# A helical minibinder on the surface of FlgN

The binder covered a long, mostly helical surface of the flagellar protein FlgN from Myxococcia, where nonpolar side chains lay among charged and polar ones. It had 71 residues in two helices, and the first helix made most of the contacts.

Target sequence: MNERLFQALAIIRAIEEHSLRMREALAASDLAAASAALAERQRLVSSLVDIDTRALGTAPDQRRGPEDEISKKIKELIASGEALISSFLKARDDIREKRRQNAVAREALRSYLCQDGNSINTRVVDG

Starting binder: MSERAERELQRLLDEAVEIRRSYVRLIRTLVPLLSRIGPGDDEGRRERERLLRQADRLERILEASERARAA

The two are predicted to dock like this:
Amino acid sequence: MNERLFQALAIIRAIEEHSLRMREALAASDLAAASAALAERQRLVSSLVDIDTRALGTAPDQRRGPEDEISKKIKELIASGEALISSFLKARDDIREKRRQNAVAREALRSYLCQDGNSINTRVVDG
Amino acid sequence: MSERAERELQRLLDEAVEIRRSYVRLIRTLVPLLSRIGPGDDEGRRERERLLRQADRLERILEASERARAA
């Protein structure tokens, strides 16, 4: 087996492990764990990119066994990346919605506290 | 309270960019390998072309997002 092919497959498996860790962390709303898993995933992606892929495989019509395995793994990695992007965008959208709701609540509270001295008048009427 | 939540949101937004950048790099690194490994049938070629177009689209979105953030 080509050593670079073995390296690429090992790195692909590690990327998939950290992608799963990210999805689990996002599902648990643990953004710190998700961030740590992403950082590892990014480092592994850089390592995979650094492998000279021209040394992987031969002309397409000459070898099929090992190239079929890595082709399958590449397709799986791309699909898992799409799922991961969707999970992260959903988490981002959920946070943006919370931020918008908080801004509306702050503005409503500020209006009550500042408008026409109503808060002072309601406090004075004890009796 | 809202300052901590704002820092976490900004971190998540930055990390969403990094996920998409890594996806673009993976496609651009690995799809040419698929072209060398696989047969030249039309279905495989169309799939590889679709992935490359998706990477180009995501890169344009990332570039637009970076310009808006720098403004």

Nothing was measured in a laboratory: every structure and every effect was a computed prediction. In each round, a script made substitutions in the best design so far, and the variant was compared with that design.

## The middle and end of the first helix

In round 1, the binder was altered by P32R, and its predicted grip loosened. Its Pro32 had made no lasting contact, and the variant could not be placed reliably on the target, so the contacts did not explain the drop.

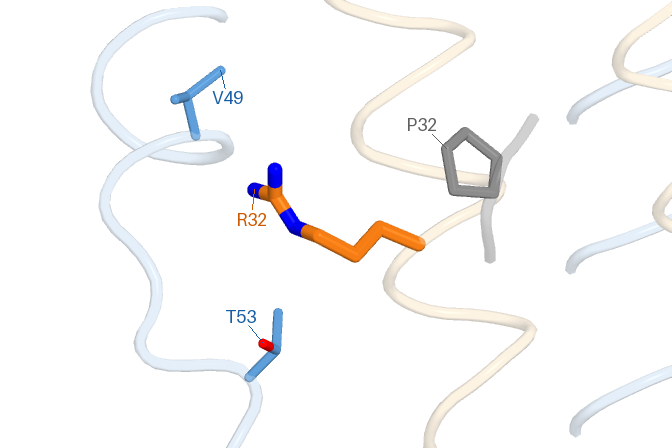
P32R near the target's Val49 and Thr53, with the old side chain gray, the new one orange and target residues blue. Each close-up shows one of several predicted models, with close polar atoms joined by dashes; a bond that most other predictions lack is treated as absent in the text.

Once R11K, I19P and L34A were introduced in round 2, the design became a weaker binder in the model, with no dependable binding position. The binder's Arg11 had only grazed the target's Ser35, but Ile19 had nestled against the target's Met22, Leu38, Ile85 and Phe88, and Leu34 against its Ser71 and Ile74. Proline disrupts helices and alanine has little reach, so either could have contributed.

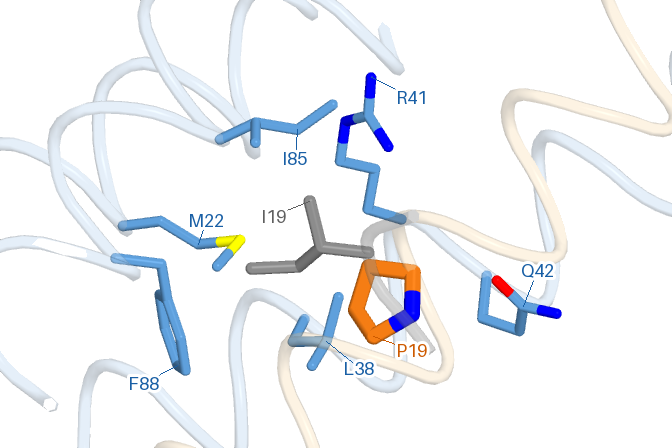
I19P, with the variant laid onto the earlier pose, near the target's Met22, Leu38, Ile85 and Phe88.

Round 3 tested R36H, which lowered predicted affinity. The binder's Arg36 had hydrogen-bonded to the backbone of the target's Thr53 and rested against its Arg54. The shorter histidine may have failed to replace those contacts in this design, though the variant's placement was too uncertain to tell.

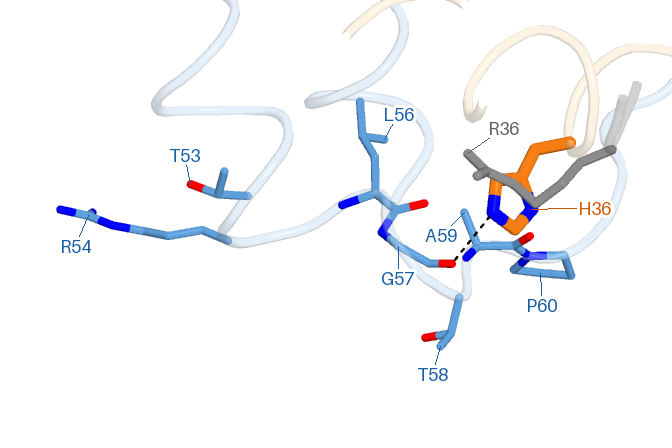
R36H beside the target's Thr53, Arg54 and Leu56.

After L26N, I37N and G38I in round 4, the binder was predicted to hold on far more loosely, and its position was again uncertain. Its Leu26 had touched the target's Val45 and Leu77, and Ile37 the target's Glu67, while Gly38 lay in a loop without a stable partner. Burying polar asparagine against nonpolar side chains was one plausible cost, and losing a flexible loop glycine another. The starting design remained the best so far.

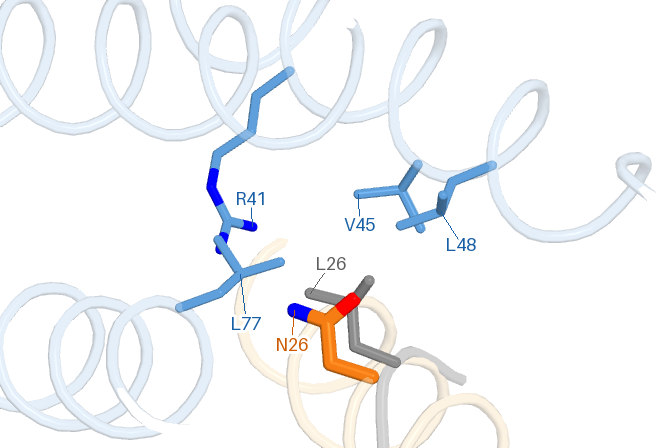
L26N, with the variant laid onto the earlier pose, near the target's Val45, Leu48 and Leu77.

## The two ends of the interface

Engineered into the starting design in round 5, A5L tightened predicted binding and was carried forward. The binder's Ala5 had had no regular partner, whereas leucine just reached the target's Ile95. Elsewhere, the binder's Ile27 gained contact with the target's Ile78. A little extra nonpolar coverage may have helped, although the new touch at position 5 was light.

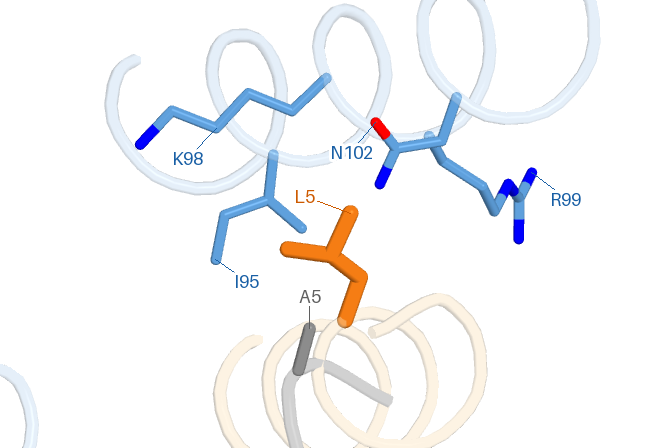
A5L near the target's Ile95, Lys98, Arg99 and Asn102.

In round 6, the binder received L33Y and E47W, and its modelled grip loosened greatly. Its Leu33 had brushed the target's Leu56, while tyrosine lay against Thr53, Leu56 and Gly57 and hydrogen-bonded to the Gly57 backbone. On the binder's second helix, tryptophan contacted the target's Lys72 and Lys75, but the salt bridge from Glu47 to Lys75 disappeared. The binder's Gln10 also gained a hydrogen bond to the target's Arg96. The added contacts did not account for the loss; two bulky rings may have fitted poorly together.

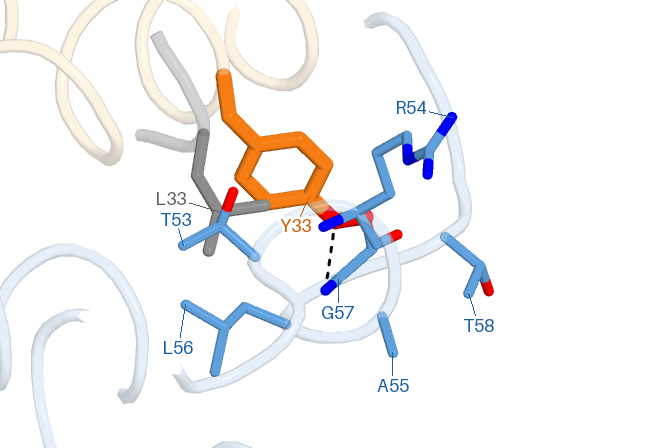
L33Y, with the old binder laid onto the new pose, near the target's Thr53, Leu56 and Gly57.

With L12I and L51I in round 7, the design became neither a tighter nor a weaker binder in the prediction, and was not kept. Binder position 12 retained the target's Phe88 while trading Leu31 for Arg92. Position 51, without a consistent partner in the best design so far, reached the target's Ile78. Both swaps preserved size and nonpolar character, which probably made them tolerable.

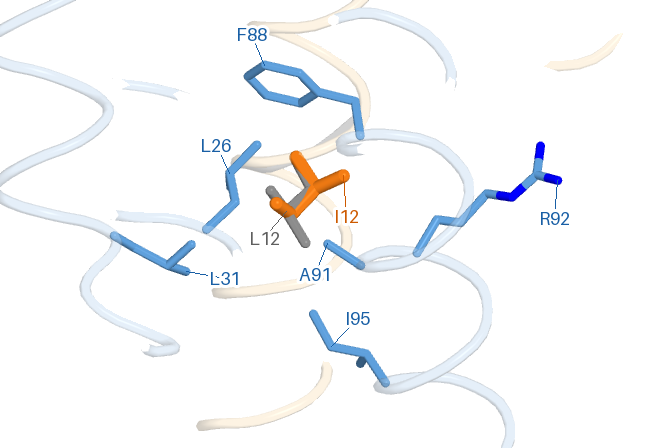
L12I among the target's Leu31, Phe88, Ala91 and Arg92.

Round 8 combined L5F, G40S and L51M, which lowered computed affinity. The binder's Phe5 met the target's Leu31 instead of Ile95, Met51 reached the target's Ile78, and loop position 40 stayed out of contact. The ring may have sat less well than leucine, or serine may have constrained the loop, but neither was tested alone.

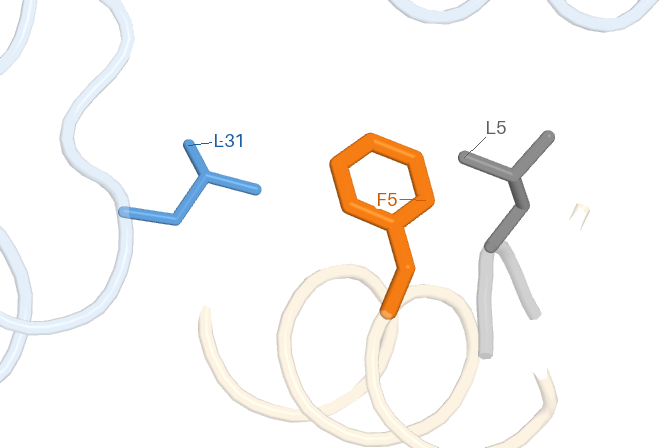
L5F, with the old binder laid onto the new pose, beside the target's Leu31.

After L34H and I37W in round 9, the binder was expected to hold on far more loosely than the best design so far. Its His34 kept leucine's contact with the target's Ser71 and added a hydrogen bond to it. Its Ile37 had rested on the target's Leu5 and Glu67, whereas tryptophan only skimmed Arg64 and Glu67. This end of the helix seemed to suit aliphatic side chains better than this pair of rings.

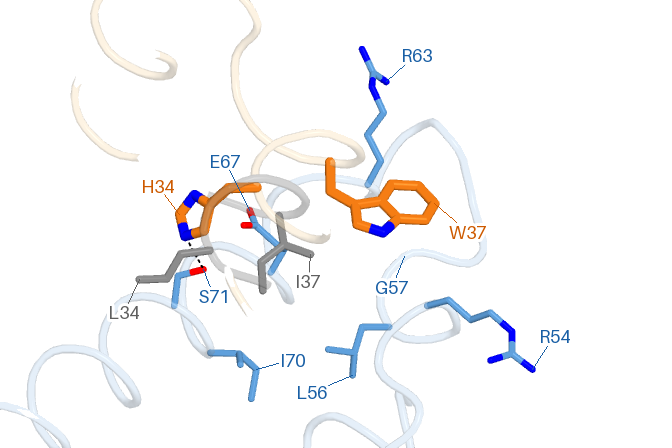
I37W and L34H near the target's Leu56, Glu67, Ile70 and Ser71.

## The nonpolar face of the first helix

Introduced in round 10, L26I tightened predicted binding and was retained. Both leucine and isoleucine lay against the target's Val45 and Leu48, and elsewhere the binder's Glu43 gained contact with the target's Arg64. With its partners unchanged, isoleucine may simply have fitted this nonpolar patch better.

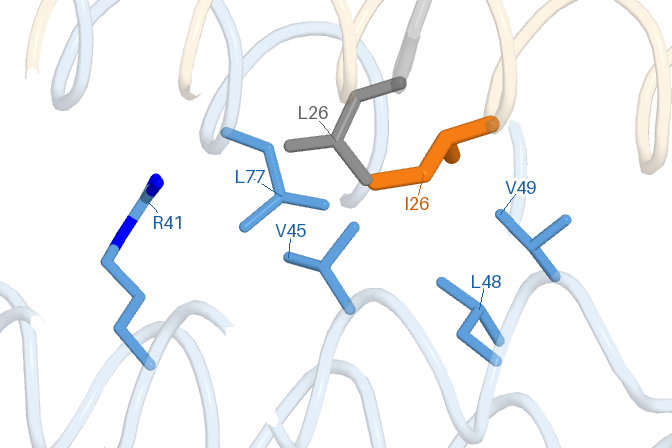
L26I near the target's Val45, Leu48 and Leu77.

In round 11, the binder was altered by A16I and R36H, and its predicted grip tightened, so both were carried forward. Its Ala16 had only grazed the target's Leu38, Ile85 and Phe88, whereas isoleucine settled against Phe88, Leu89 and Arg92. Histidine gave up arginine's hydrogen bond to the target's Thr53 backbone and its contact with Leu56. The binder also shifted, rearranging the contacts of its Leu5, Leu9 and Leu12 and breaking the salt bridge from its Glu6 to the target's Arg96. Since R36H alone had been unfavorable, better filling at position 16 was the likelier cause, though the surrounding design had changed too.

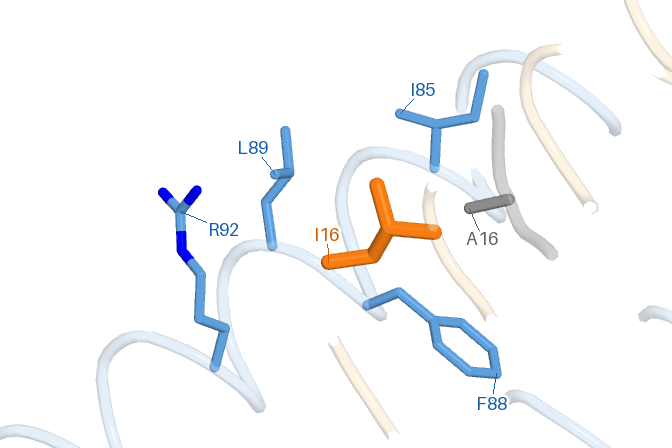
A16I near the target's Ile85, Phe88, Leu89 and Arg92.

Once L13A was introduced in round 12, the modelled binder was neither tighter nor weaker, and the variant was set aside. Alanine lost leucine's contact with the target's Arg92, but the binder's Leu12 moved onto that residue from the target's Ile95, perhaps compensating.

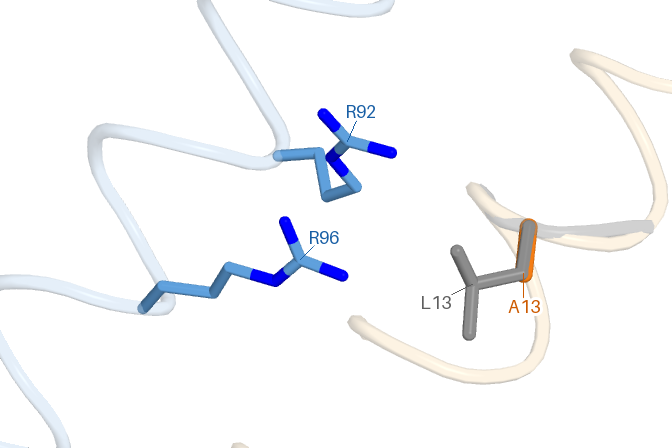
L13A near the target's Arg92 and Arg96.

Round 13 brought E15I, L33I and E47Y, which raised predicted affinity and were all kept. The binder's Ile15 gave up glutamate's hydrogen bond to the target's Ser35 but stayed against Leu38 and Phe88, nonpolar neighbors that plausibly preferred an uncharged partner. Its Ile33 kept the target's Thr53 and released Leu56. Its Tyr47 lay against the target's Lys75, where Glu47 no longer had a steady contact; an aromatic ring can cover lysine's hydrocarbon stem. The gain could not be assigned to any one substitution.

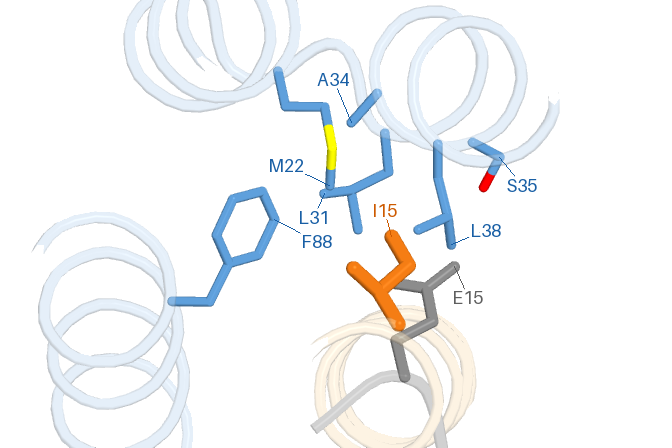
E15I near the target's Ser35, Leu38 and Phe88.

## The margins and the second helix

After P32R in round 14, the binder was predicted to hold on about as tightly as the best design so far. Its Arg32 hydrogen-bonded to the backbone of the target's Val49, where proline had no partner, and other contacts came and went. The same substitution had been unfavorable in round 1, so its effect apparently depended on the surrounding design. It was not kept.

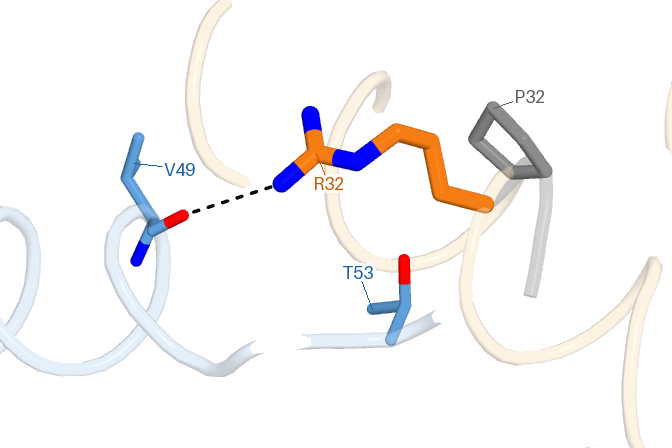
P32R, with the old binder laid onto the new pose, near the target's Val49 and Thr53.

Placed in the second helix in round 15, L58T preserved predicted binding and was not adopted. Neither side chain engaged the target, which probably explained the indifference.

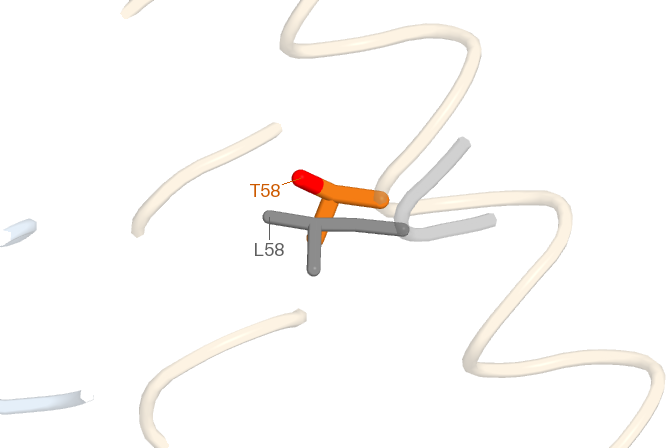
L58T, with no target residue close enough to be drawn.

In round 16, the binder received Q54R, and its computed grip stayed about as it was. Arginine formed a salt bridge with the target's Glu82, where glutamine had made no lasting contact. Exposed charge pairs compete with water and often add little, and the binder's Arg25 and Leu34 also lost contacts. The substitution was dropped.

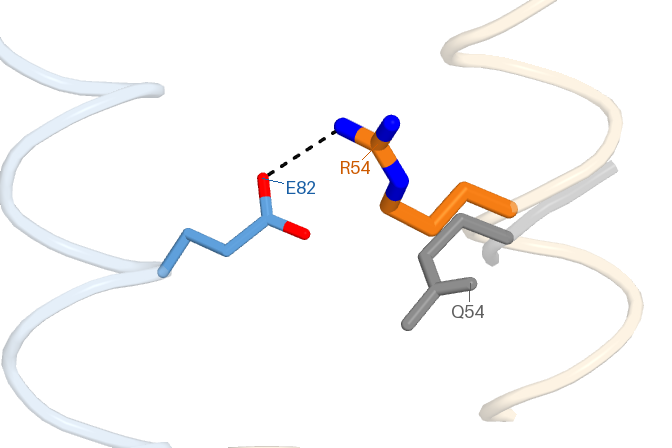
Q54R beside the target's Glu82.

With E66K in round 17, the design became neither tighter nor weaker in the model, and was set aside. The charge reversal fell at a second-helix position that stayed clear of the target before and after.

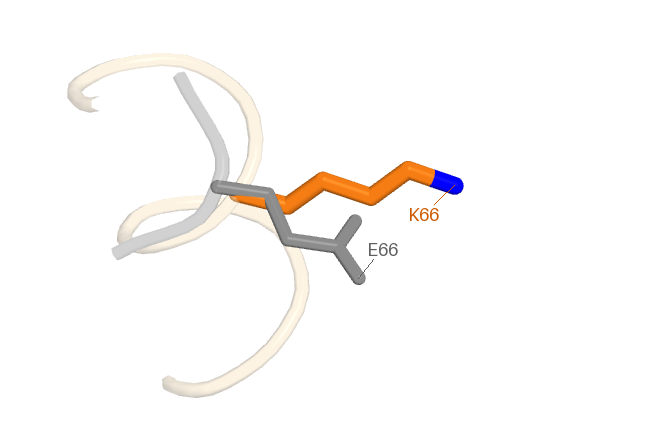
E66K, with no target residue close enough to be drawn.

Round 18 tested L9Y, which left predicted affinity about unchanged and was not kept. Tyrosine retained leucine's contacts with the target's Ile95 and Arg96, added Arg99 and hydrogen-bonded to Arg96. Leucine may already have supplied the useful coverage there.

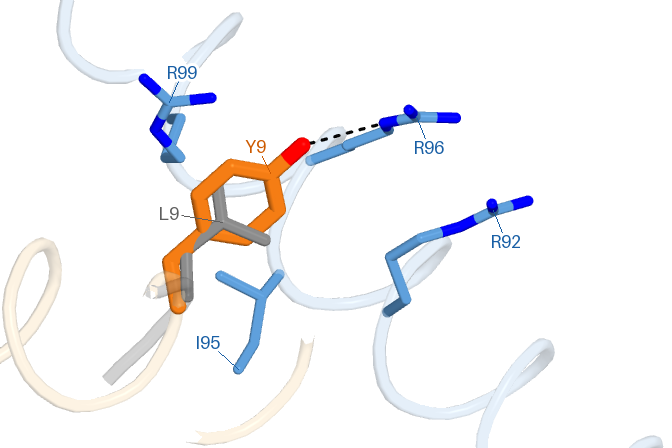
L9Y near the target's Ile95, Arg96 and Arg99.

## The whole interface

The best design overall came from round 13 and carried A5L, E15I, A16I, L26I, L33I, R36H and E47Y. It was predicted to bind far better than the start, with a confidently modelled interface.

Final binder: MSERLERELQRLLDIIVEIRRSYVRIIRTLVPILSHIGPGDDEGRRYRERLLRQADRLERILEASERARAA

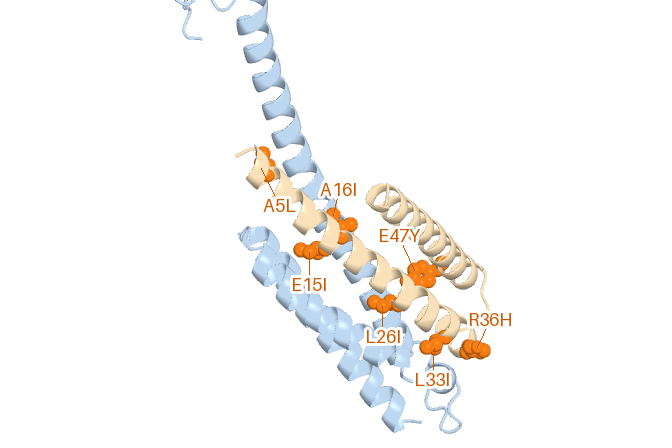
The final complex, with the target pale blue, the binder pale orange and side chains that differ from the start as orange spheres.

The predictions favored a continuous aliphatic face on the binder's first helix. Leu12, Ile15, Ile16 and Ile19 surrounded the target's Phe88, with Leu5 and Leu9 extending the cover toward its Ile95 and Lys98. Farther along, the binder's Ile26 and Leu30 met the target's Val45, Leu48, Ile74 and Leu77, followed by Ile33, Leu34 and Ile37 around its Thr53, Gly57 and Ser71. Only Leu5 and Ile26 were shown to help individually.

Polar contacts flanked this face: the binder's Glu6 paired with the target's Arg99, Ser22 with Arg41 and Gln42, Tyr23 with Glu82, and Arg25 with Ser46. On the second helix, Tyr47 and Leu51 covered the target's Lys75 and Ile78.

The predictions disfavored combinations that put proline at binder position 19, asparagine at 26, or rings at 5, 33, 34 or 37, although none of these was tested alone. Extra polar bonds at the margins brought no predicted gain. What the predictions favored for this target was close-fitting leucine and isoleucine along its nonpolar surface.